# Binder design notes: a BON domain-containing protein from Anaerolineae

Target, a BON domain-containing protein from Anaerolineae: MINKTTDLQIMAQRAILDDPRTREHGIEVLNKNGIITMKGNVPSSEVKETAESILRDISEVEAVINELHVELSQEDQGNR

Starting design, an 82-residue minibinder: MDILEFLENHRDRVGDMTIRTFKAGRGGEPVSRRDVRQVAIVLKKVLEDEGLEELAEEVLEIFRDQGLDEFAEAFEEVLEEN

This is the structural model for those sequences.
């Protein structure tokens, strides 16, 4: 049976995947003793911040380390 | 040592929300104990990753000298949990 550390990693990943602002960017979450590290590339600092906010709101999360890299896209700038 | 500058220089790991939480607390705005603790955990983690664990006591003294007692208490607790 999955222990509580694995449950938190699943909860964090699910929270990212449940939000349309963050789900499509391949954000990986790693839990170590309640400290969640996010890794991946995102199109904007807004997505990077939104992902951090989502995970900080999970009560079981002790802290969030945000290692997401912002890779600007011409389509993103042009579309919004 | 300037703690805000340290956090901003490591924004790519610390995250914008951690920096804003610290700024809000330093500015006297209400910040939850949970958010203060998160700042302490992130700061400790970044210090460790940069090989700067020796600065932890200096950081604690800076918090106390600046009247940031909630941050000092949280940081001391986090250091003791090791």
């Amino acid at each position: 049976m999955i222990n509580k550390t694995t449950d938190l990693q699943i909860m964090a990943q699910r929270a990212i995947l449940d939000d349309p602002r963050t789900r499509e960017h391949g954000i990986e979450v790693l839990n170590k003793n309640g400290i969640i590290t996010m890794k991946g590339n995102v199109p904007s600092s807004e997505v990077k911040e939104t992902a951090e906010s989502i995970l900080r709101d999970i009560s079981e999360v002790e802290a969030v380390i945000n290692e997401l890299h912002v890779e600007l896209s011409q389509e993103d700038q042009g579309n919004r | 040592m300037d703690i805000l500058e340290f956090l901003e220089n490591h924004r790519d790991r610390v995250g914008d929300m951690t920096i804003r939480t610290f700024k809000a607390g330093r500015g006297g705005e209400p910040v939850s104990r949970r958010d203060v603790r998160q700042v302490a955990i992130v700061l400790k983690k970044v210090l460790e990753d940069e090989g700067l664990e020796e600065l932890a006591e200096e950081v604690l003294e800076i918090f106390r000298d600046q009247g940031l007692d909630e941050f000092a208490e949280a940081f001391e607790e986090v250091l003791e949990e090791n």

All structures and effects described here are computed, the effects from scores of the modelled interface; none has been measured in an experiment.

## 1. R34Q

The first template is the starting design itself. Its R34 sits on binder helix 3, where the side chain hydrogen-bonds to the backbone of target R56, I58 and V61. The substitution R34Q puts a shorter, uncharged side chain there. The predicted effect is negative, and the template stays as it is. The mutant has no reliable modelled pose, so its new contacts can't be read. A plausible reason is that glutamine, being smaller and with fewer polar groups, cannot serve all three backbone sites.

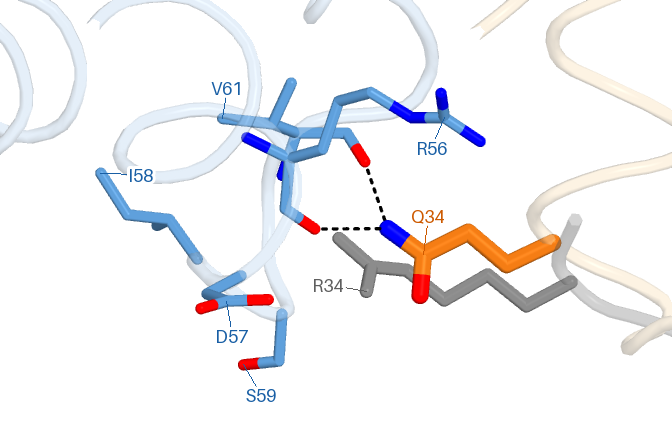
Close-up of R34Q, with the old side chain in gray, the new one in orange and target residues R56, D57, I58, S59 and V61 in blue. These views use one predicted model apiece and draw its polar contacts as dashes; the text follows the consensus of the predictions, so the two can differ.

## 2. G15S

G15 lies in the loop before binder helix 2, only grazing target E52 and N66. The substitution G15S adds a small hydroxyl side chain. The predicted effect is positive, so the mutant becomes the template. S15 now hydrogen-bonds to target E52, and binder Q38 gains a hydrogen bond to the backbone of target V64. In exchange, the backbone pairing of binder R13 with target N66 disappears, as does the contact of binder V42 with target I65. The new polar contact with an acidic residue probably accounts for some of the gain.

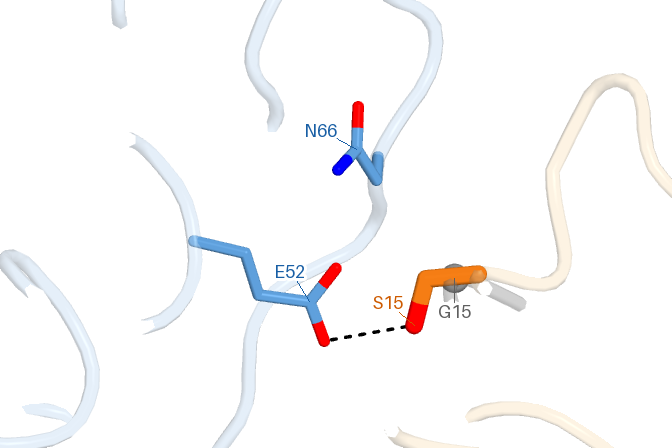
Close-up of G15S beside target residues E52 and N66.

## 3. L7M/M17F

Two substitutions arrive together. L7, on binder helix 1, has no lasting contact with the target; M17, on helix 2, lies against target E52 and R56. The mutant L7M/M17F has a positive predicted effect and is the new template. M7 still makes no target contact, while F17 rests on target R56 alone. An aromatic ring can stack well against an arginine side chain, which may help here, but the pair was not separated and the credit stays open.

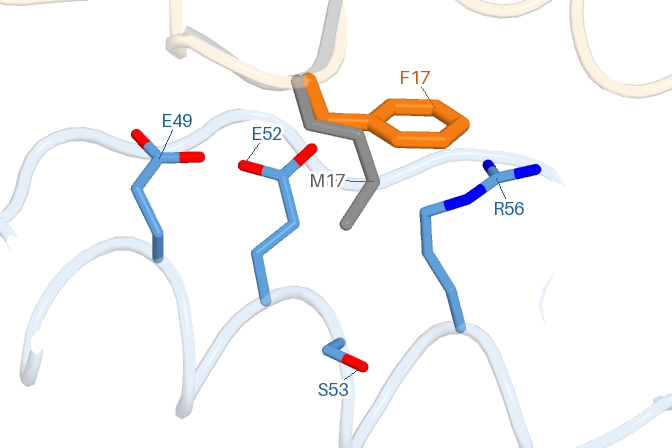
Close-up of M17F with target residues E49, E52, S53 and R56.

## 4. R34M

Position 34 comes up again, this time as R34M. In the current template, R34 still hydrogen-bonds to the backbone of target R56, I58 and V61, and it also lies against R56 despite the like charges. Methionine keeps some length but loses the charge and the polar groups. The predicted effect is negative, and the template is unchanged. M34 merely grazes target R56, V61 and E62. Binder I41 gains a contact with target I65, and binder K45 a salt bridge with target E67, yet neither offsets the loss. As with glutamine, the missing backbone hydrogen bonds are the likely cause.

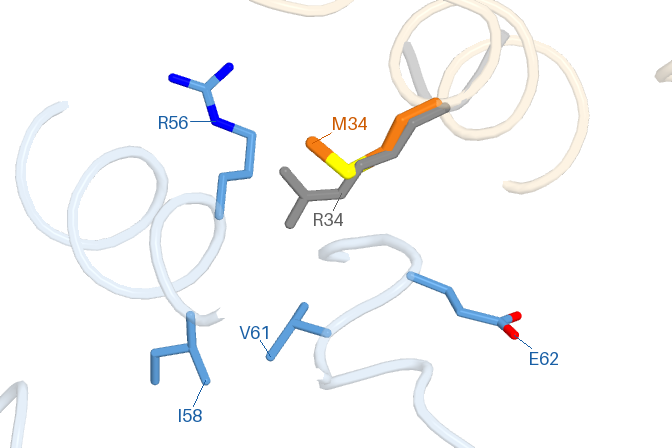
Close-up of R34M with target residues R56, I58, V61 and E62.

## 5. T18L/E80A

T18, on binder helix 2, brushes target E52, and E80, on helix 5, is away from the target. In the mutant T18L/E80A, both become nonpolar. The predicted effect is neutral, and the template is kept. Neither new residue has a lasting target contact. Around them, binder R13 gains a contact with target I65, while the backbone hydrogen bond from binder R11 to target K48 and the salt bridge between binder D35 and target R56 are lost. These changes may roughly cancel.

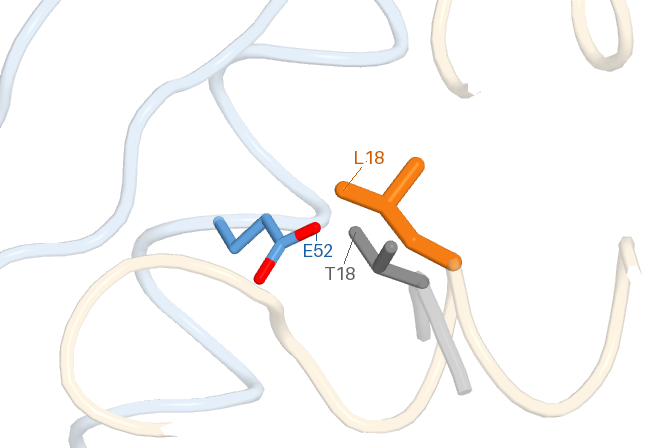
Close-up of T18L with target residue E52.

## 6. T18L/K45V/Q66E

T18L returns, now with K45V and Q66E. T18 still brushes target E52; K45, on binder helix 3, lies along target I65; Q66, on helix 4, touches nothing on the target. The predicted effect is positive, and this mutant becomes the template. L18 lightly meets target V64, V45 keeps the contact with I65, and E66 remains uninvolved. Binder R13 also reaches I65, although the R11 backbone hydrogen bond to target K48 is lost again. Valine is a natural match for the greasy I65, so K45V is a reasonable candidate for the gain, but no mutant tests it alone.

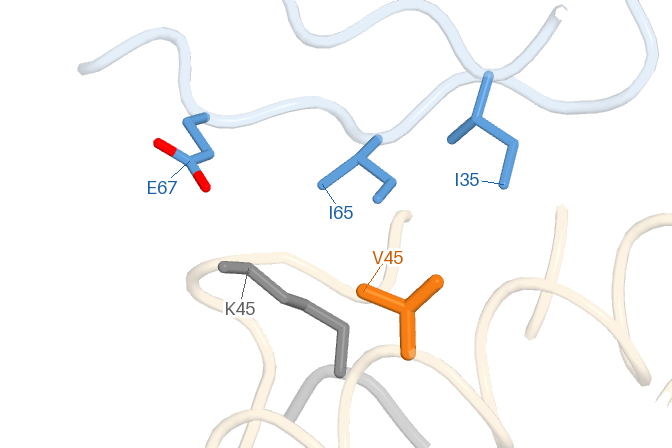
Close-up of K45V with target residues I35, I65 and E67.

## 7. E54D/L55K/E61Q

All three of these positions lie on binder helix 4, and none of the original side chains contacts the target. The mutant E54D/L55K/E61Q shortens one acid, replaces a leucine with a lysine and neutralizes another acid. The predicted effect is neutral, and the template carries on unchanged. D54, K55 and Q61 are as remote from the target as the residues they replace, which fits the lack of response.

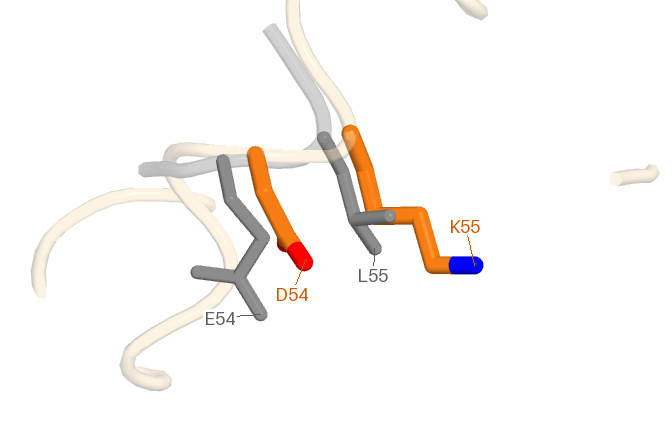
Close-up of E54D and L55K, with no target residue near enough to be drawn.

## 8. S15R

S15, the loop serine, hydrogen-bonds to target E52. The substitution S15R replaces it with a long, positively charged side chain. On charge alone, this might look attractive next to a glutamate. The predicted effect is strongly negative, and the template is retained. No dependable pose is available for the mutant, so the fate of the contact is unknown. Arginine's size is the likelier problem, since its charge should suit E52.

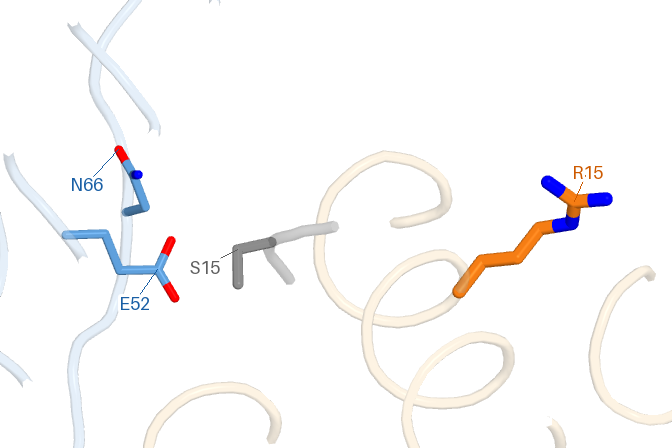
Close-up of S15R, laid onto the earlier design's pose, with target residues E52 and N66.

## 9. S15Y/F17S/Q38D

This mutant changes three contacting residues at once. S15 hydrogen-bonds to target E52, F17 lies on target R56, and Q38, on binder helix 3, covers target R56 and A63. S15Y brings in a bulky ring, F17S removes one, and Q38D introduces a negative charge. The predicted effect is strongly negative, so the template remains. The modelled pose is too uncertain to show new contacts. The bulk at 15 and the lost ring at 17 could both hurt, but the result cannot be divided among the three substitutions.

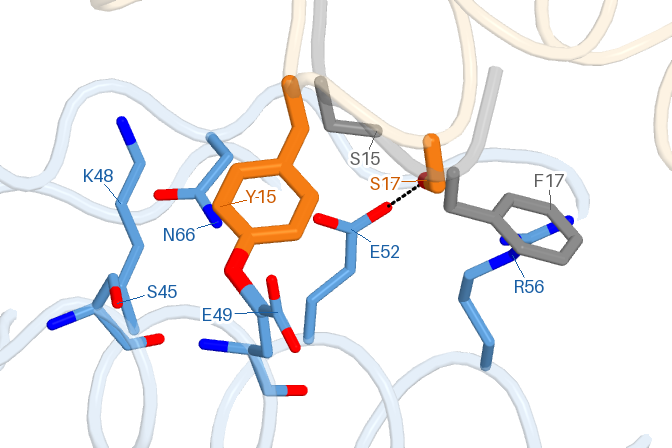
Close-up of S15Y and F17S with target residues S45, K48, E49, E52, R56 and N66.

## 10. D12G/S15K

D12, in the same binder loop as S15, grazes target N66 and E67, while S15 holds its hydrogen bond to target E52. The mutant D12G/S15K removes the first side chain and lengthens the second. The predicted effect is strongly negative, and the template does not change. Once more there is no trustworthy pose to inspect. Lysine at 15, like arginine, is long and positively charged, so size is again a reasonable suspect, though D12G may contribute.

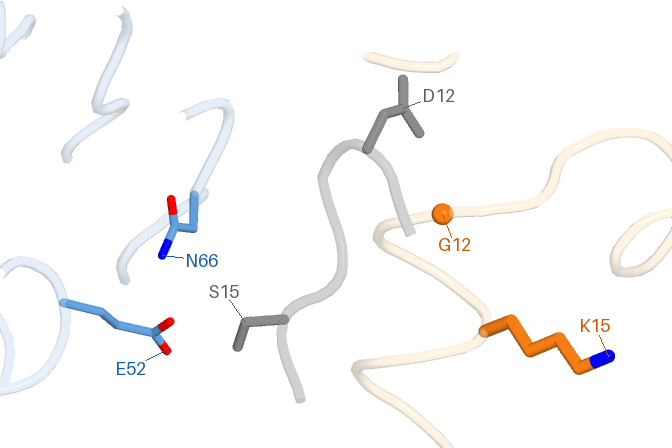
Close-up of S15K and D12G, laid onto the earlier design's pose, with target residues E52 and N66.

## 11. E61Q

E61Q, seen earlier in a group, is now tested by itself. E61 sits on binder helix 4 without touching the target, and the substitution removes its negative charge while nearly preserving its size. The predicted effect is neutral, and the template stays in place. Q61 makes no target contact either, so there is little at the interface for this change to alter.

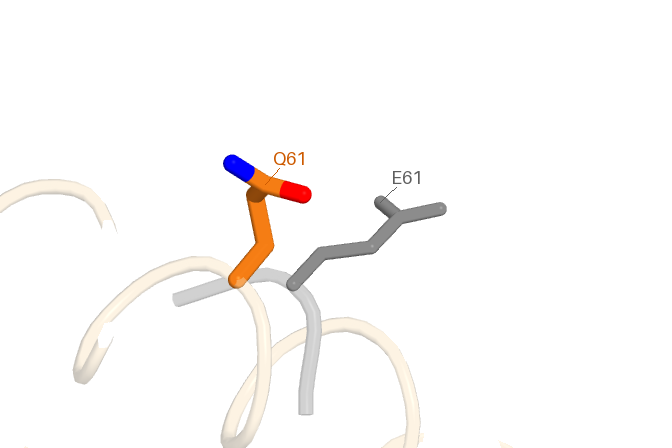
Close-up of E61Q, with no target residue near enough to be drawn.

## 12. Q38A/E57Q/I62S

Q38, on binder helix 3, lies over target R56 and A63. E57 and I62, both on helix 4, have no target contact. The mutant Q38A/E57Q/I62S trims the first to a methyl group and makes the other two neutral and polar. The predicted effect is positive, and the template is updated. A38 keeps its contact with target A63 but gives up the one with R56; Q57 and S62 stay clear of the target. A small nonpolar side chain suits A63, which may explain part of the gain, but the helix 4 changes cannot be ruled out.

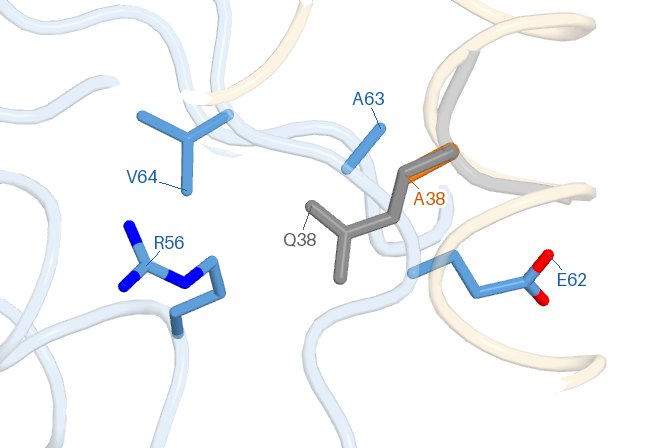
Close-up of Q38A with target residues R56, E62, A63 and V64.

## 13. F17M/E61Q

F17 lies on target R56, and E61 remains off the interface. The mutant F17M/E61Q restores methionine at 17 and repeats the helix 4 change. The predicted effect is neutral, and the template is kept. M17 now rests on target E52 and S53; binder R34 also lies against target R56, and binder D35 forms a salt bridge with it. Since E61Q alone is neutral, methionine and phenylalanine look close to interchangeable here, perhaps because both are large and nonpolar.

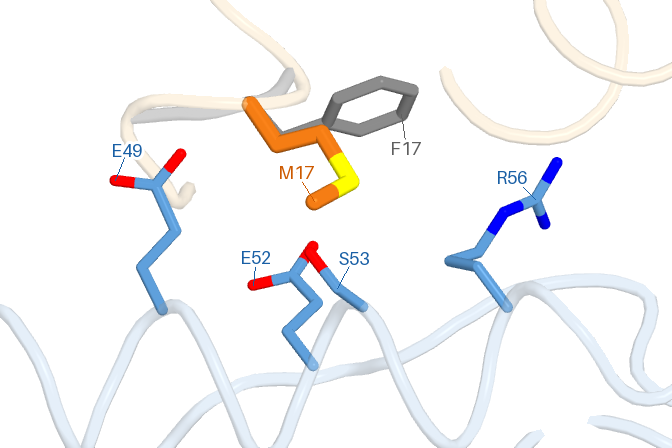
Close-up of F17M with target residues E49, E52, S53 and R56.

## 14. S15G

The substitution S15G takes the loop position back to glycine, removing the side chain that hydrogen-bonds to target E52. The predicted effect is strongly negative, and the template stands. G15 only skims E52. The backbone pairing between binder R13 and target N66 returns, but does not compensate. This is the reverse of G15S, and with no other substitution involved, it points to the serine hydroxyl as the useful feature.

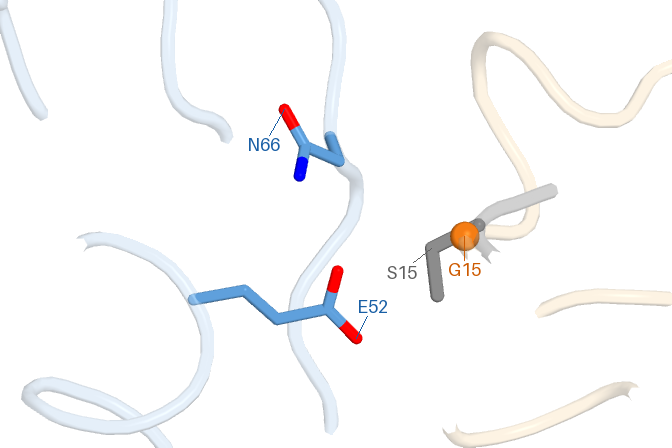
Close-up of S15G with target residues E52 and N66.

## 15. E5R

E5 is on binder helix 1, away from the target. E5R reverses its charge and adds length. The predicted effect is neutral, leaving the template untouched. R5 does not reach the target either, consistent with a position outside the interface.

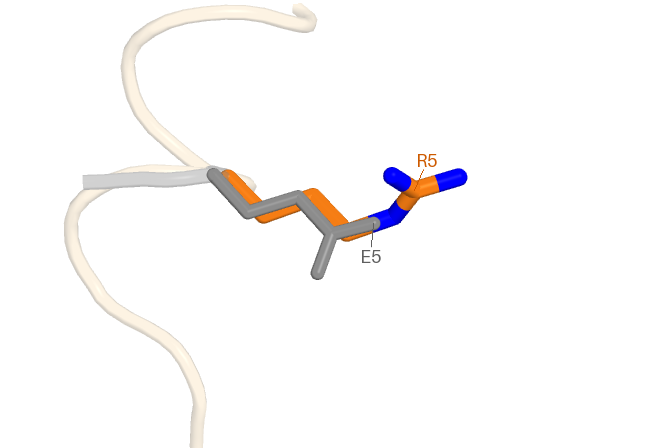
Close-up of E5R, with no target residue near enough to be drawn.

## 16. R13A/R37V/I41F

Three contacting residues change together. R13, in the binder loop, lies against target I65 and E67; R37, on helix 3, forms a salt bridge with target E62; I41, on the same helix, covers target I35, E62 and A63. The mutant R13A/R37V/I41F removes two positive charges and enlarges one nonpolar side chain. The predicted effect is strongly negative, and the template survives. No pose is reliable enough to show what replaces the contacts. Losing two arginines beside acidic target residues is a likely contributor, but the share of each substitution is unknown.

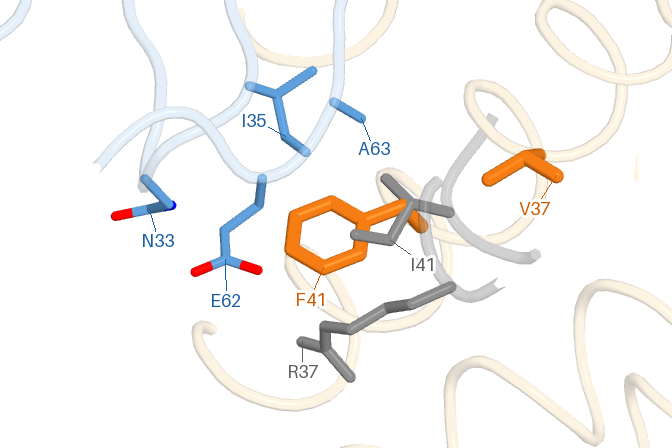
Close-up of I41F and R37V with target residues N33, I35, E62 and A63.

## The final design

The best design is the Q38A/E57Q/I62S mutant, which also carries L7M, G15S, M17F, T18L, K45V and Q66E. Compared with the starting design, its overall predicted effect is strongly positive, and its modelled interface is confident.

Final design: MDILEFMENHRDRVSDFLIRTFKAGRGGEPVSRRDVRAVAIVLKVVLEDEGLEELAQEVLESFRDEGLDEFAEAFEEVLEEN

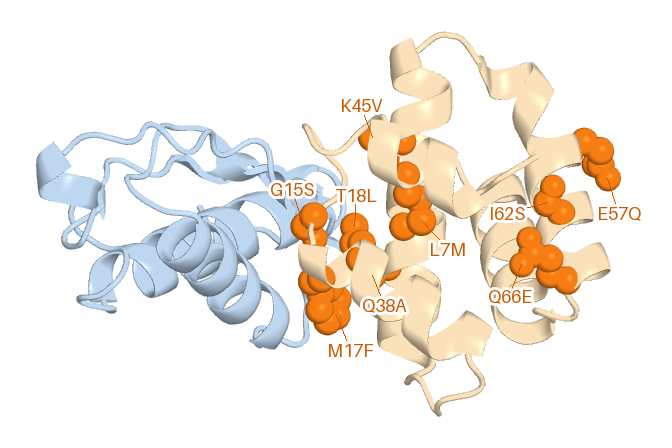
The whole final complex, with the target in pale blue, the binder in pale orange and the side chains that differ from the start as orange spheres.

## What this target wants from a binder

The predictions favor a binder that joins polar contacts at the target's charged edge to small, nonpolar contacts on its strands. Binder position 34 calls for arginine, which reaches the backbone of target R56, I58 and V61; glutamine and methionine both fare worse. Position 15 favors serine, small enough for the loop and able to hydrogen-bond to E52. Glycine loses that bond, and arginine does poorly; lysine and tyrosine also appear in unfavorable mutants, though alongside other changes.

Position 17 accepts a large nonpolar side chain, either phenylalanine or methionine, near E52 and R56. Over the strand residues A63 and I65, alanine at 38 and valine at 45 are sensible choices, though both came in with other substitutions. Isoleucine at 41 covers I35 and A63, and is best kept until a change there is tested alone.

The target's acidic residues suit positive partners: R20 pairs with E49, R37 with E62, and R13 lies near E67. R20 was never varied, and the other two changed only as part of a group, so their value is inferred mainly from their contacts. The predictions advise against bulk at 15 and against giving up the arginine at 34. Positions 5 and 61 tolerate change with little predicted effect, so they offer little leverage on binding.